# Shaping a minibinder against a peroxiredoxin

The target is a thioredoxin-dependent peroxiredoxin from Actinomycetes, one of a family of enzymes that reduce peroxides.

Target sequence: MLEIGSSAPDITLEDTEGKTVRLSGYQGQGPVLIYFMRSATCPVCNRHVQDLVRSELDGVRVLIAVPADRQEAARWKAKRRVPFTVLVGRPHDEVGLARKVFGSMQQSGSILIDAQGIVRHAHGATMPTAGYDKKGITAAVQALRTGV

The binder is a helical miniprotein of 79 residues.

Starting sequence: MERPDPREIFERLLKELKRLFREGARSEEEFLERMERFYRNVFEIIWEEYDDDEEAIEIEIEMFSAMMKLLKEFKERER

The target site includes a loop running into a helix (R38 to Q50), the basic pair K79 and R80, a largely hydrophobic loop (V101 to M105), and T126 to T129. The binder faces it with helices 2 and 3 and their connecting loop.

All structures and outcomes here are computed, and none has been tested experimentally. Each variant is made from and compared with the reference, the best design so far.

## 1. Y39S and I61M

Binder Y39, in helix 2, rests against target S104, and I61, in helix 3, against target T129. The variant scores about level with the reference and is not kept. S39 hydrogen-bonds to the same serine and M61 meets the same threonine, so each retains its partner.

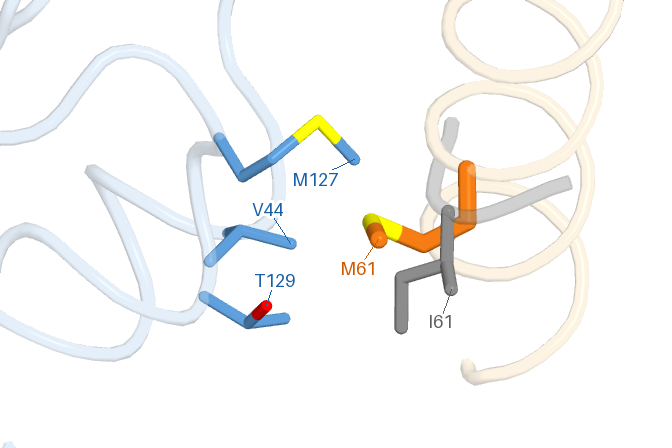
I61M near target V44, M127 and T129, with the old side chain gray, the new one orange and target residues blue. Throughout, dashed lines are the polar contacts of just the one model drawn; a bond that most other predictions lack is treated as absent in the text.

## 2. W47L and L71R

W47, in helix 2, covers target T41, P43, N46 and R80, while L71, in helix 3, grazes target V101. The pair comes out ahead in the prediction and becomes the reference. L47 keeps only target P43, but R71 hydrogen-bonds to the target's V101 backbone and lies against F102. That added anchor may outweigh the lost tryptophan surface.

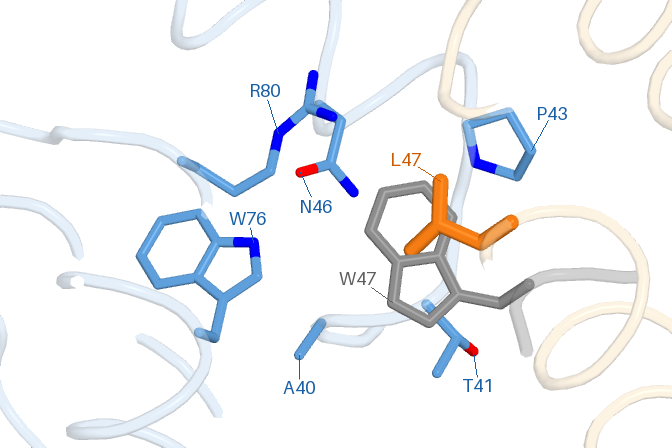
W47L beside target T41, P43, N46 and R80.

## 3. F43Q and F64Q

F43, in helix 2, brushes target T41 and P43; F64, in helix 3, sits among target R38, M105, M127 and P128. This variant scores far below the reference. It cannot be placed reliably on the target, plausibly because polar glutamine suits the greasy surroundings of position 64 poorly.

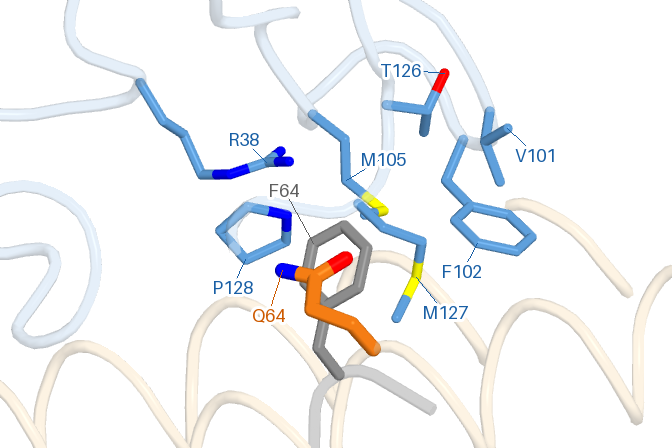
F64Q among target R38, M105, M127 and P128.

## 4. E33R and F64L

Binder F64 now becomes leucine, alongside a mutation at E33, which has no stable target contact. The result falls behind in the prediction. L64 reaches only target M127 and P128, suggesting that this patch needs size as well as hydrophobicity.

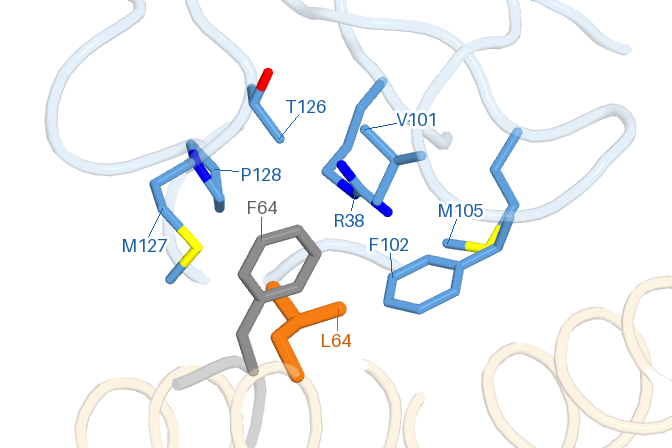
F64L among target R38, M105, M127 and P128.

## 5. L32F and L47R

In helix 2, L32 touches target F102 and L47 touches target P43. The variant scores below the reference. F32 keeps its partner, while the new arginine meets target T41 instead. Losing nonpolar contact with the proline is a likely cost.

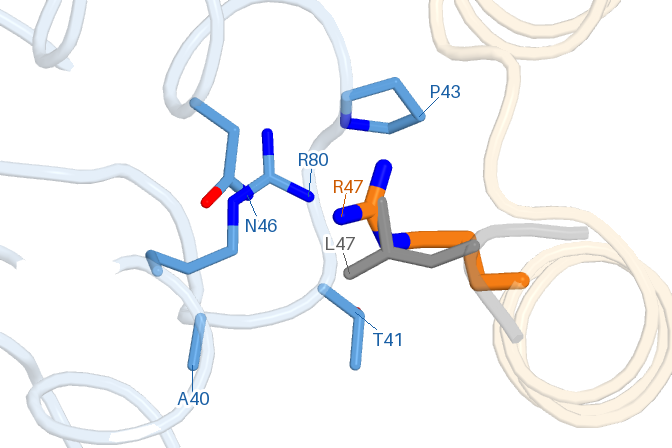
L47R near target T41, P43 and R80.

## 6. D52E and E60F

Loop residue D52 has no lasting contact here. E60, in helix 3, lies against target C42, P43, V44 and P128 and hydrogen-bonds to the V44 backbone. The prediction puts this variant behind. E52 skims target R47 and Q50. F60 keeps the packing but cannot form the hydrogen bond, which probably explains the decline.

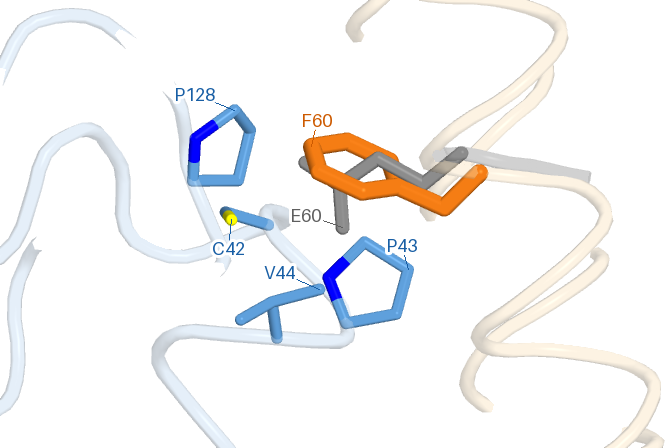
E60F beside target C42, P43, V44 and P128.

## 7. E44Q and E60L

Leucine now replaces the hydrogen-bonding E60, and glutamine replaces binder E44, which lacks a consistent partner. The variant lands far below the reference. No dependable pose emerges, so contacts cannot explain it, though leucine also lacks a side-chain acceptor.

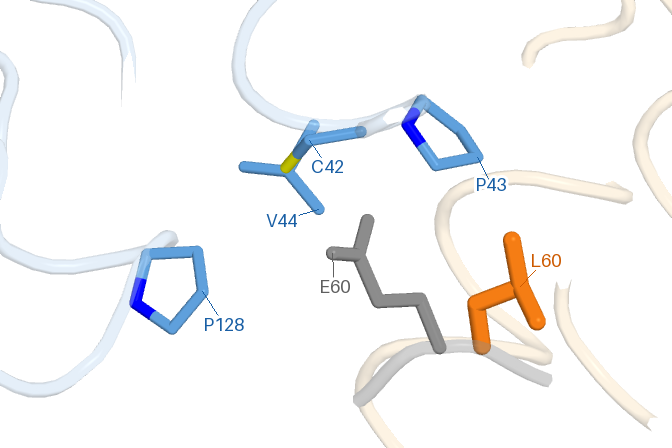
E60L beside target C42, P43, V44 and P128.

## 8. F43N and D53S

Binder F43 has only glancing contact with target T41 and P43, as does loop residue D53 with target R47. This variant comes out far ahead, and both mutations carry forward. N43 settles against target T41, C42 and P43, and the S53 backbone hydrogen-bonds to target R47. The smaller asparagine may let helix 2 seat more closely, although neither mutation is tested alone.

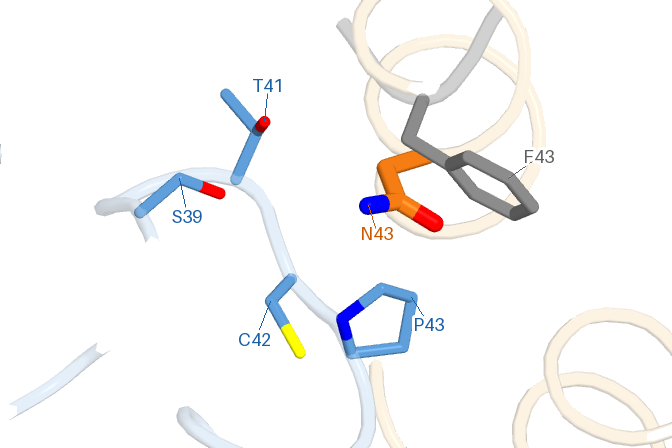
F43N near target T41, C42 and P43.

## 9. L47F and E60F

Binder L47 now contacts target T41, P43 and N46, and E60 still bonds to the target V44 backbone. The double phenylalanine scores far below the new reference. F47 trades target T41 for R80, and F60 again offers packing without the hydrogen bond, apparently a poor exchange.

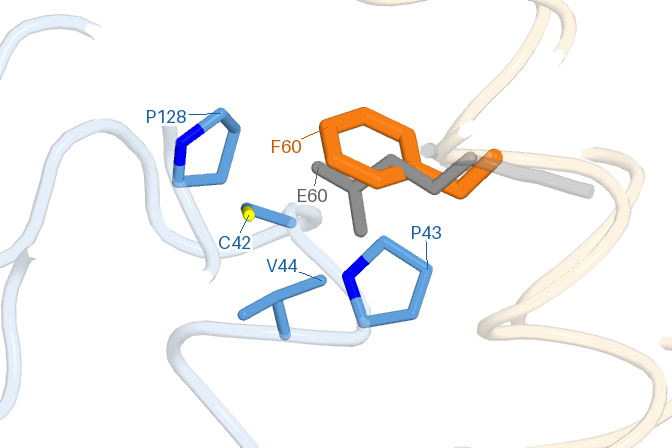
E60F with target C42, P43, V44 and P128.

## 10. L32F and I57S

Binder L32 now only brushes target F102 and G103; I57, in helix 3, leans on target P43, V44 and R47. The prediction is essentially unchanged, and the reference stays. F32 remains peripheral and S57 makes only faint contact, suggesting that bulk at 57 is dispensable.

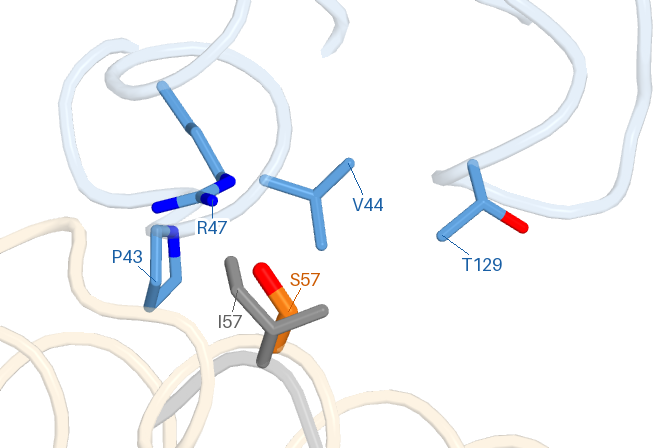
I57S near target P43, V44 and R47.

## 11. M35Q and E54F

M35, in helix 2, presses against target F102, while E54, in helix 3, forms a salt bridge with target R47. Together the mutations come out far behind. Both new side chains hardly reach those partners. Each looks mismatched: a polar amide faces an aromatic ring, and a neutral ring faces a positive charge.

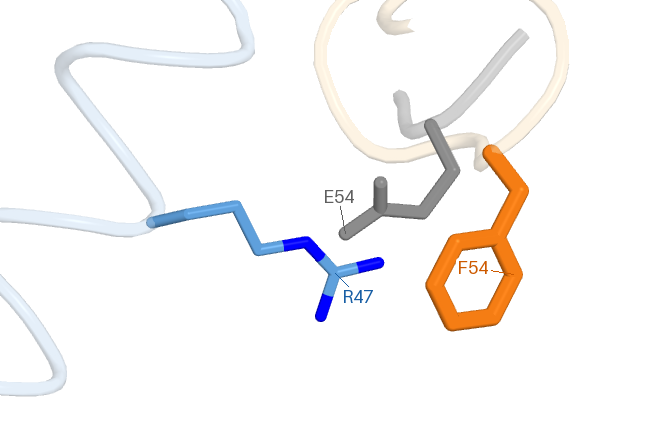
E54F near target R47, with the old binder laid onto the new pose.

## 12. M35L and I57V

Binder M35, against target F102, and I57, against target P43, V44 and R47, both stay hydrophobic. The variant scores above the reference and replaces it. L35 retains its partner, V57 keeps only target V44, and binder Y39 and D52 gain target R38 and N46, respectively. More compact side chains may allow a better fit overall.

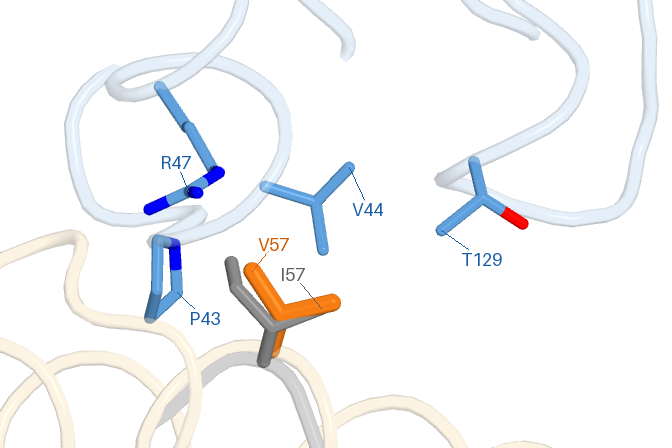
I57V near target P43, V44 and R47.

## 13. I46P and E60V

I46, in helix 2, touches target P43, and E60 holds the target V44 backbone. This pair falls far behind in the prediction. P46 loses contact, V60 lacks the hydrogen bond, and the binder shifts. Proline may add to the damage by distorting the helix.

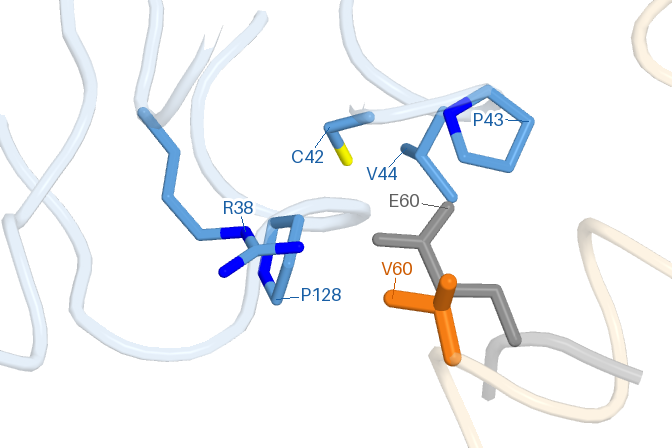
E60V among target C42, P43, V44 and P128.

## 14. D52Q and V57I

Binder D52 now touches target N46, makes a backbone hydrogen bond to target R47 and forms a salt bridge with target R80. V57 touches target V44. The variant scores far below the reference. Neutral Q52 merely rests on target R80, and although I57 regains its wider contacts, binder E36 loses its bond to the target S104 backbone. Lost charge pairing and altered seating may both contribute.

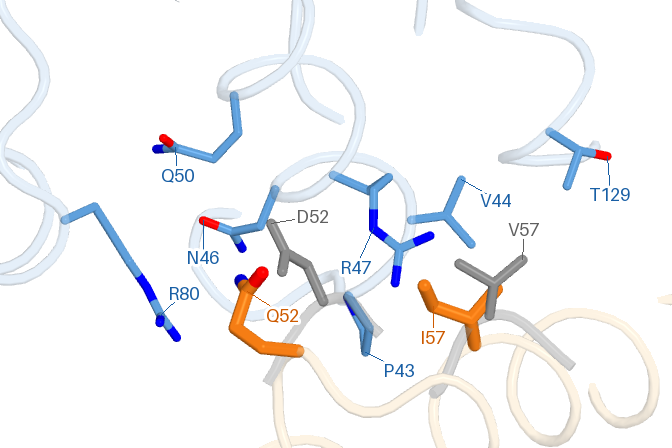
D52Q and V57I near target V44, N46, R47 and R80.

## 15. E36F and E44W

In helix 2, E36 lies along target F102 to M105, hydrogen-bonding to both backbone and side chain of S104; E44 now touches target T41. The prediction places the variant far behind. Both rings find contacts, but F36 cannot make those hydrogen bonds, probably the main loss.

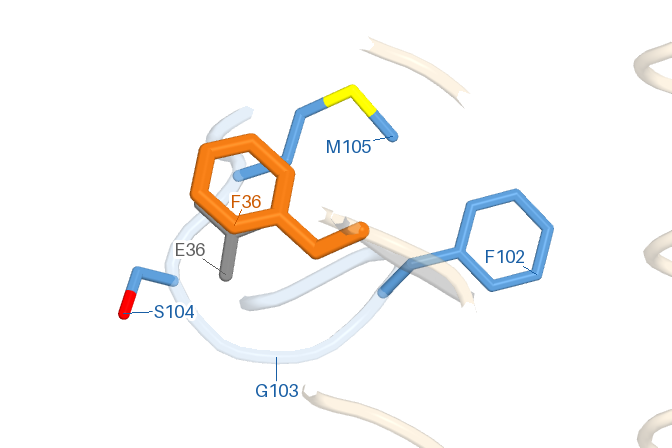
E36F along target F102, G103, S104 and M105.

## 16. V57I and R71V

Binder V57 meets target V44, while R71 bonds to the target's V101 backbone and touches F102. This combination scores below the reference. I57 adds contacts, and V71 keeps target F102 but loses the hydrogen bond. That loss may matter, though the returning isoleucine could share responsibility.

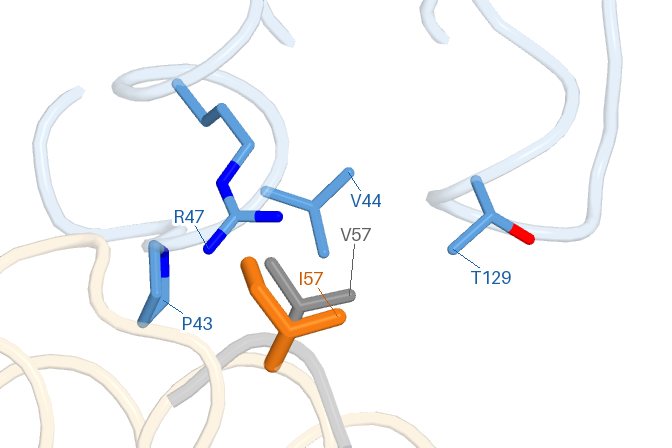
V57I near target P43, V44 and R47.

## 17. L35V and R40Q

In helix 2, L35 lies against target F102 and R40 against target M105. The variant comes out behind. V35 keeps its partner, but Q40 only grazes target T41, and binder Y39 and F64 lose target F102. The shorter side chains seem to loosen packing around this loop.

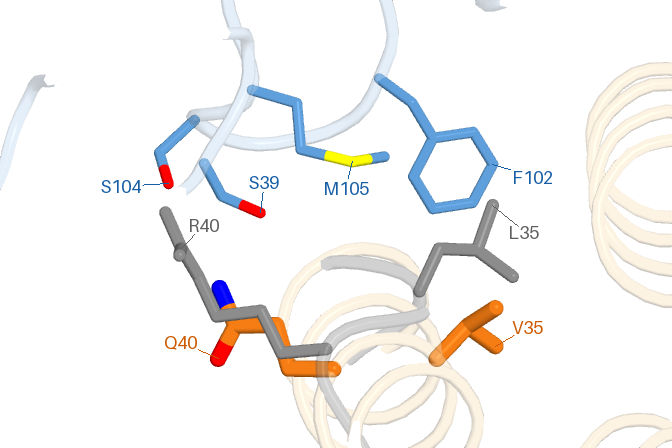
R40Q and L35V near target F102, S104 and M105.

## 18. P4E and E54D

Binder P4 has no persistent target contact, and E54 currently just reaches target R47. The result scores below the reference. E4 stays unengaged and D54 forms a salt bridge with that arginine, while binder Y39 loses target R38 and F102. These mixed changes give no clear explanation.

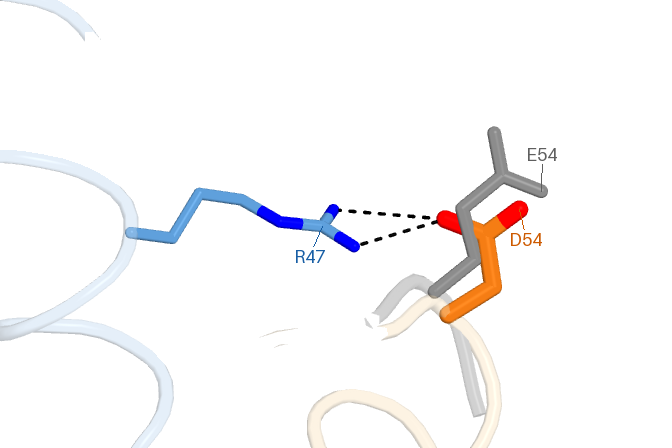
E54D beside target R47.

## 19. I46L and I61V

Binder I46 contacts target P43, and I61 contacts target T129. The variant comes out ahead in the prediction and is kept. Both new side chains touch the target only lightly, and binder A56 gains target P43 as E60 loses it. The contacts do not clearly account for the gain.

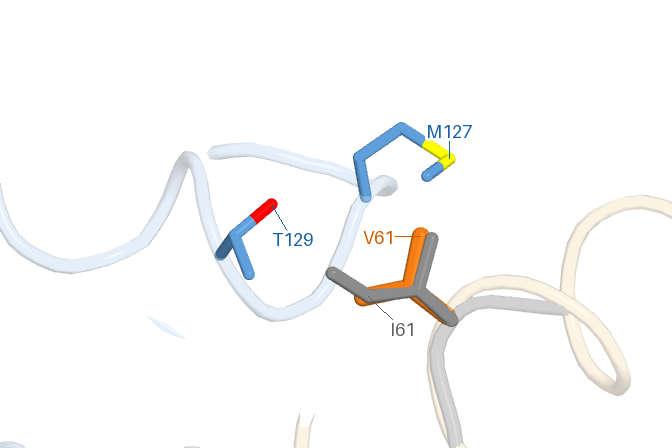
I61V near target M127 and T129.

## What this target wants from a binder

The best design is variant 19, carrying M35L, F43N, I46L, W47L, D53S, I57V, I61V and L71R. It scores far above the start, with a confidently predicted interface.

Final sequence: MERPDPREIFERLLKELKRLFREGARSEEEFLERLERFYRNVNEILLEEYDDSEEAVEIEVEMFSAMMKLRKEFKERER

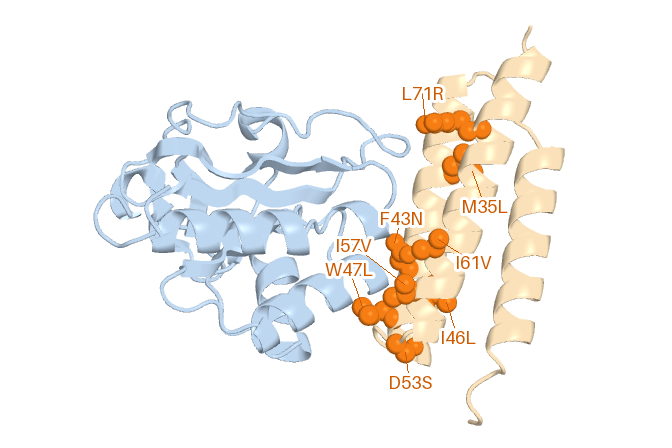
The final complex, with the target pale blue, the binder pale orange and side chains that differ from the start as orange spheres.

Because mutations come in pairs, individual preferences are inferences. The predictions favor side chains that hydrogen-bond to the target's backbone: E60 to target V44, E36 to target S104 and R71 to target V101. They also favor a large aromatic at binder position 64, spanning target F102, M127 and P128, and leucine at 35, joining Y39, M67 and M68 around target F102. Near target T41 to V44, modestly sized N43, L47 and V57 fare well, while acidic D51, D52 and E54 complement target R80 and R47.

The predictions argue against replacing binder E36 or E60 with hydrophobic residues, shrinking F64, or neutralizing the acids that face the target's arginines.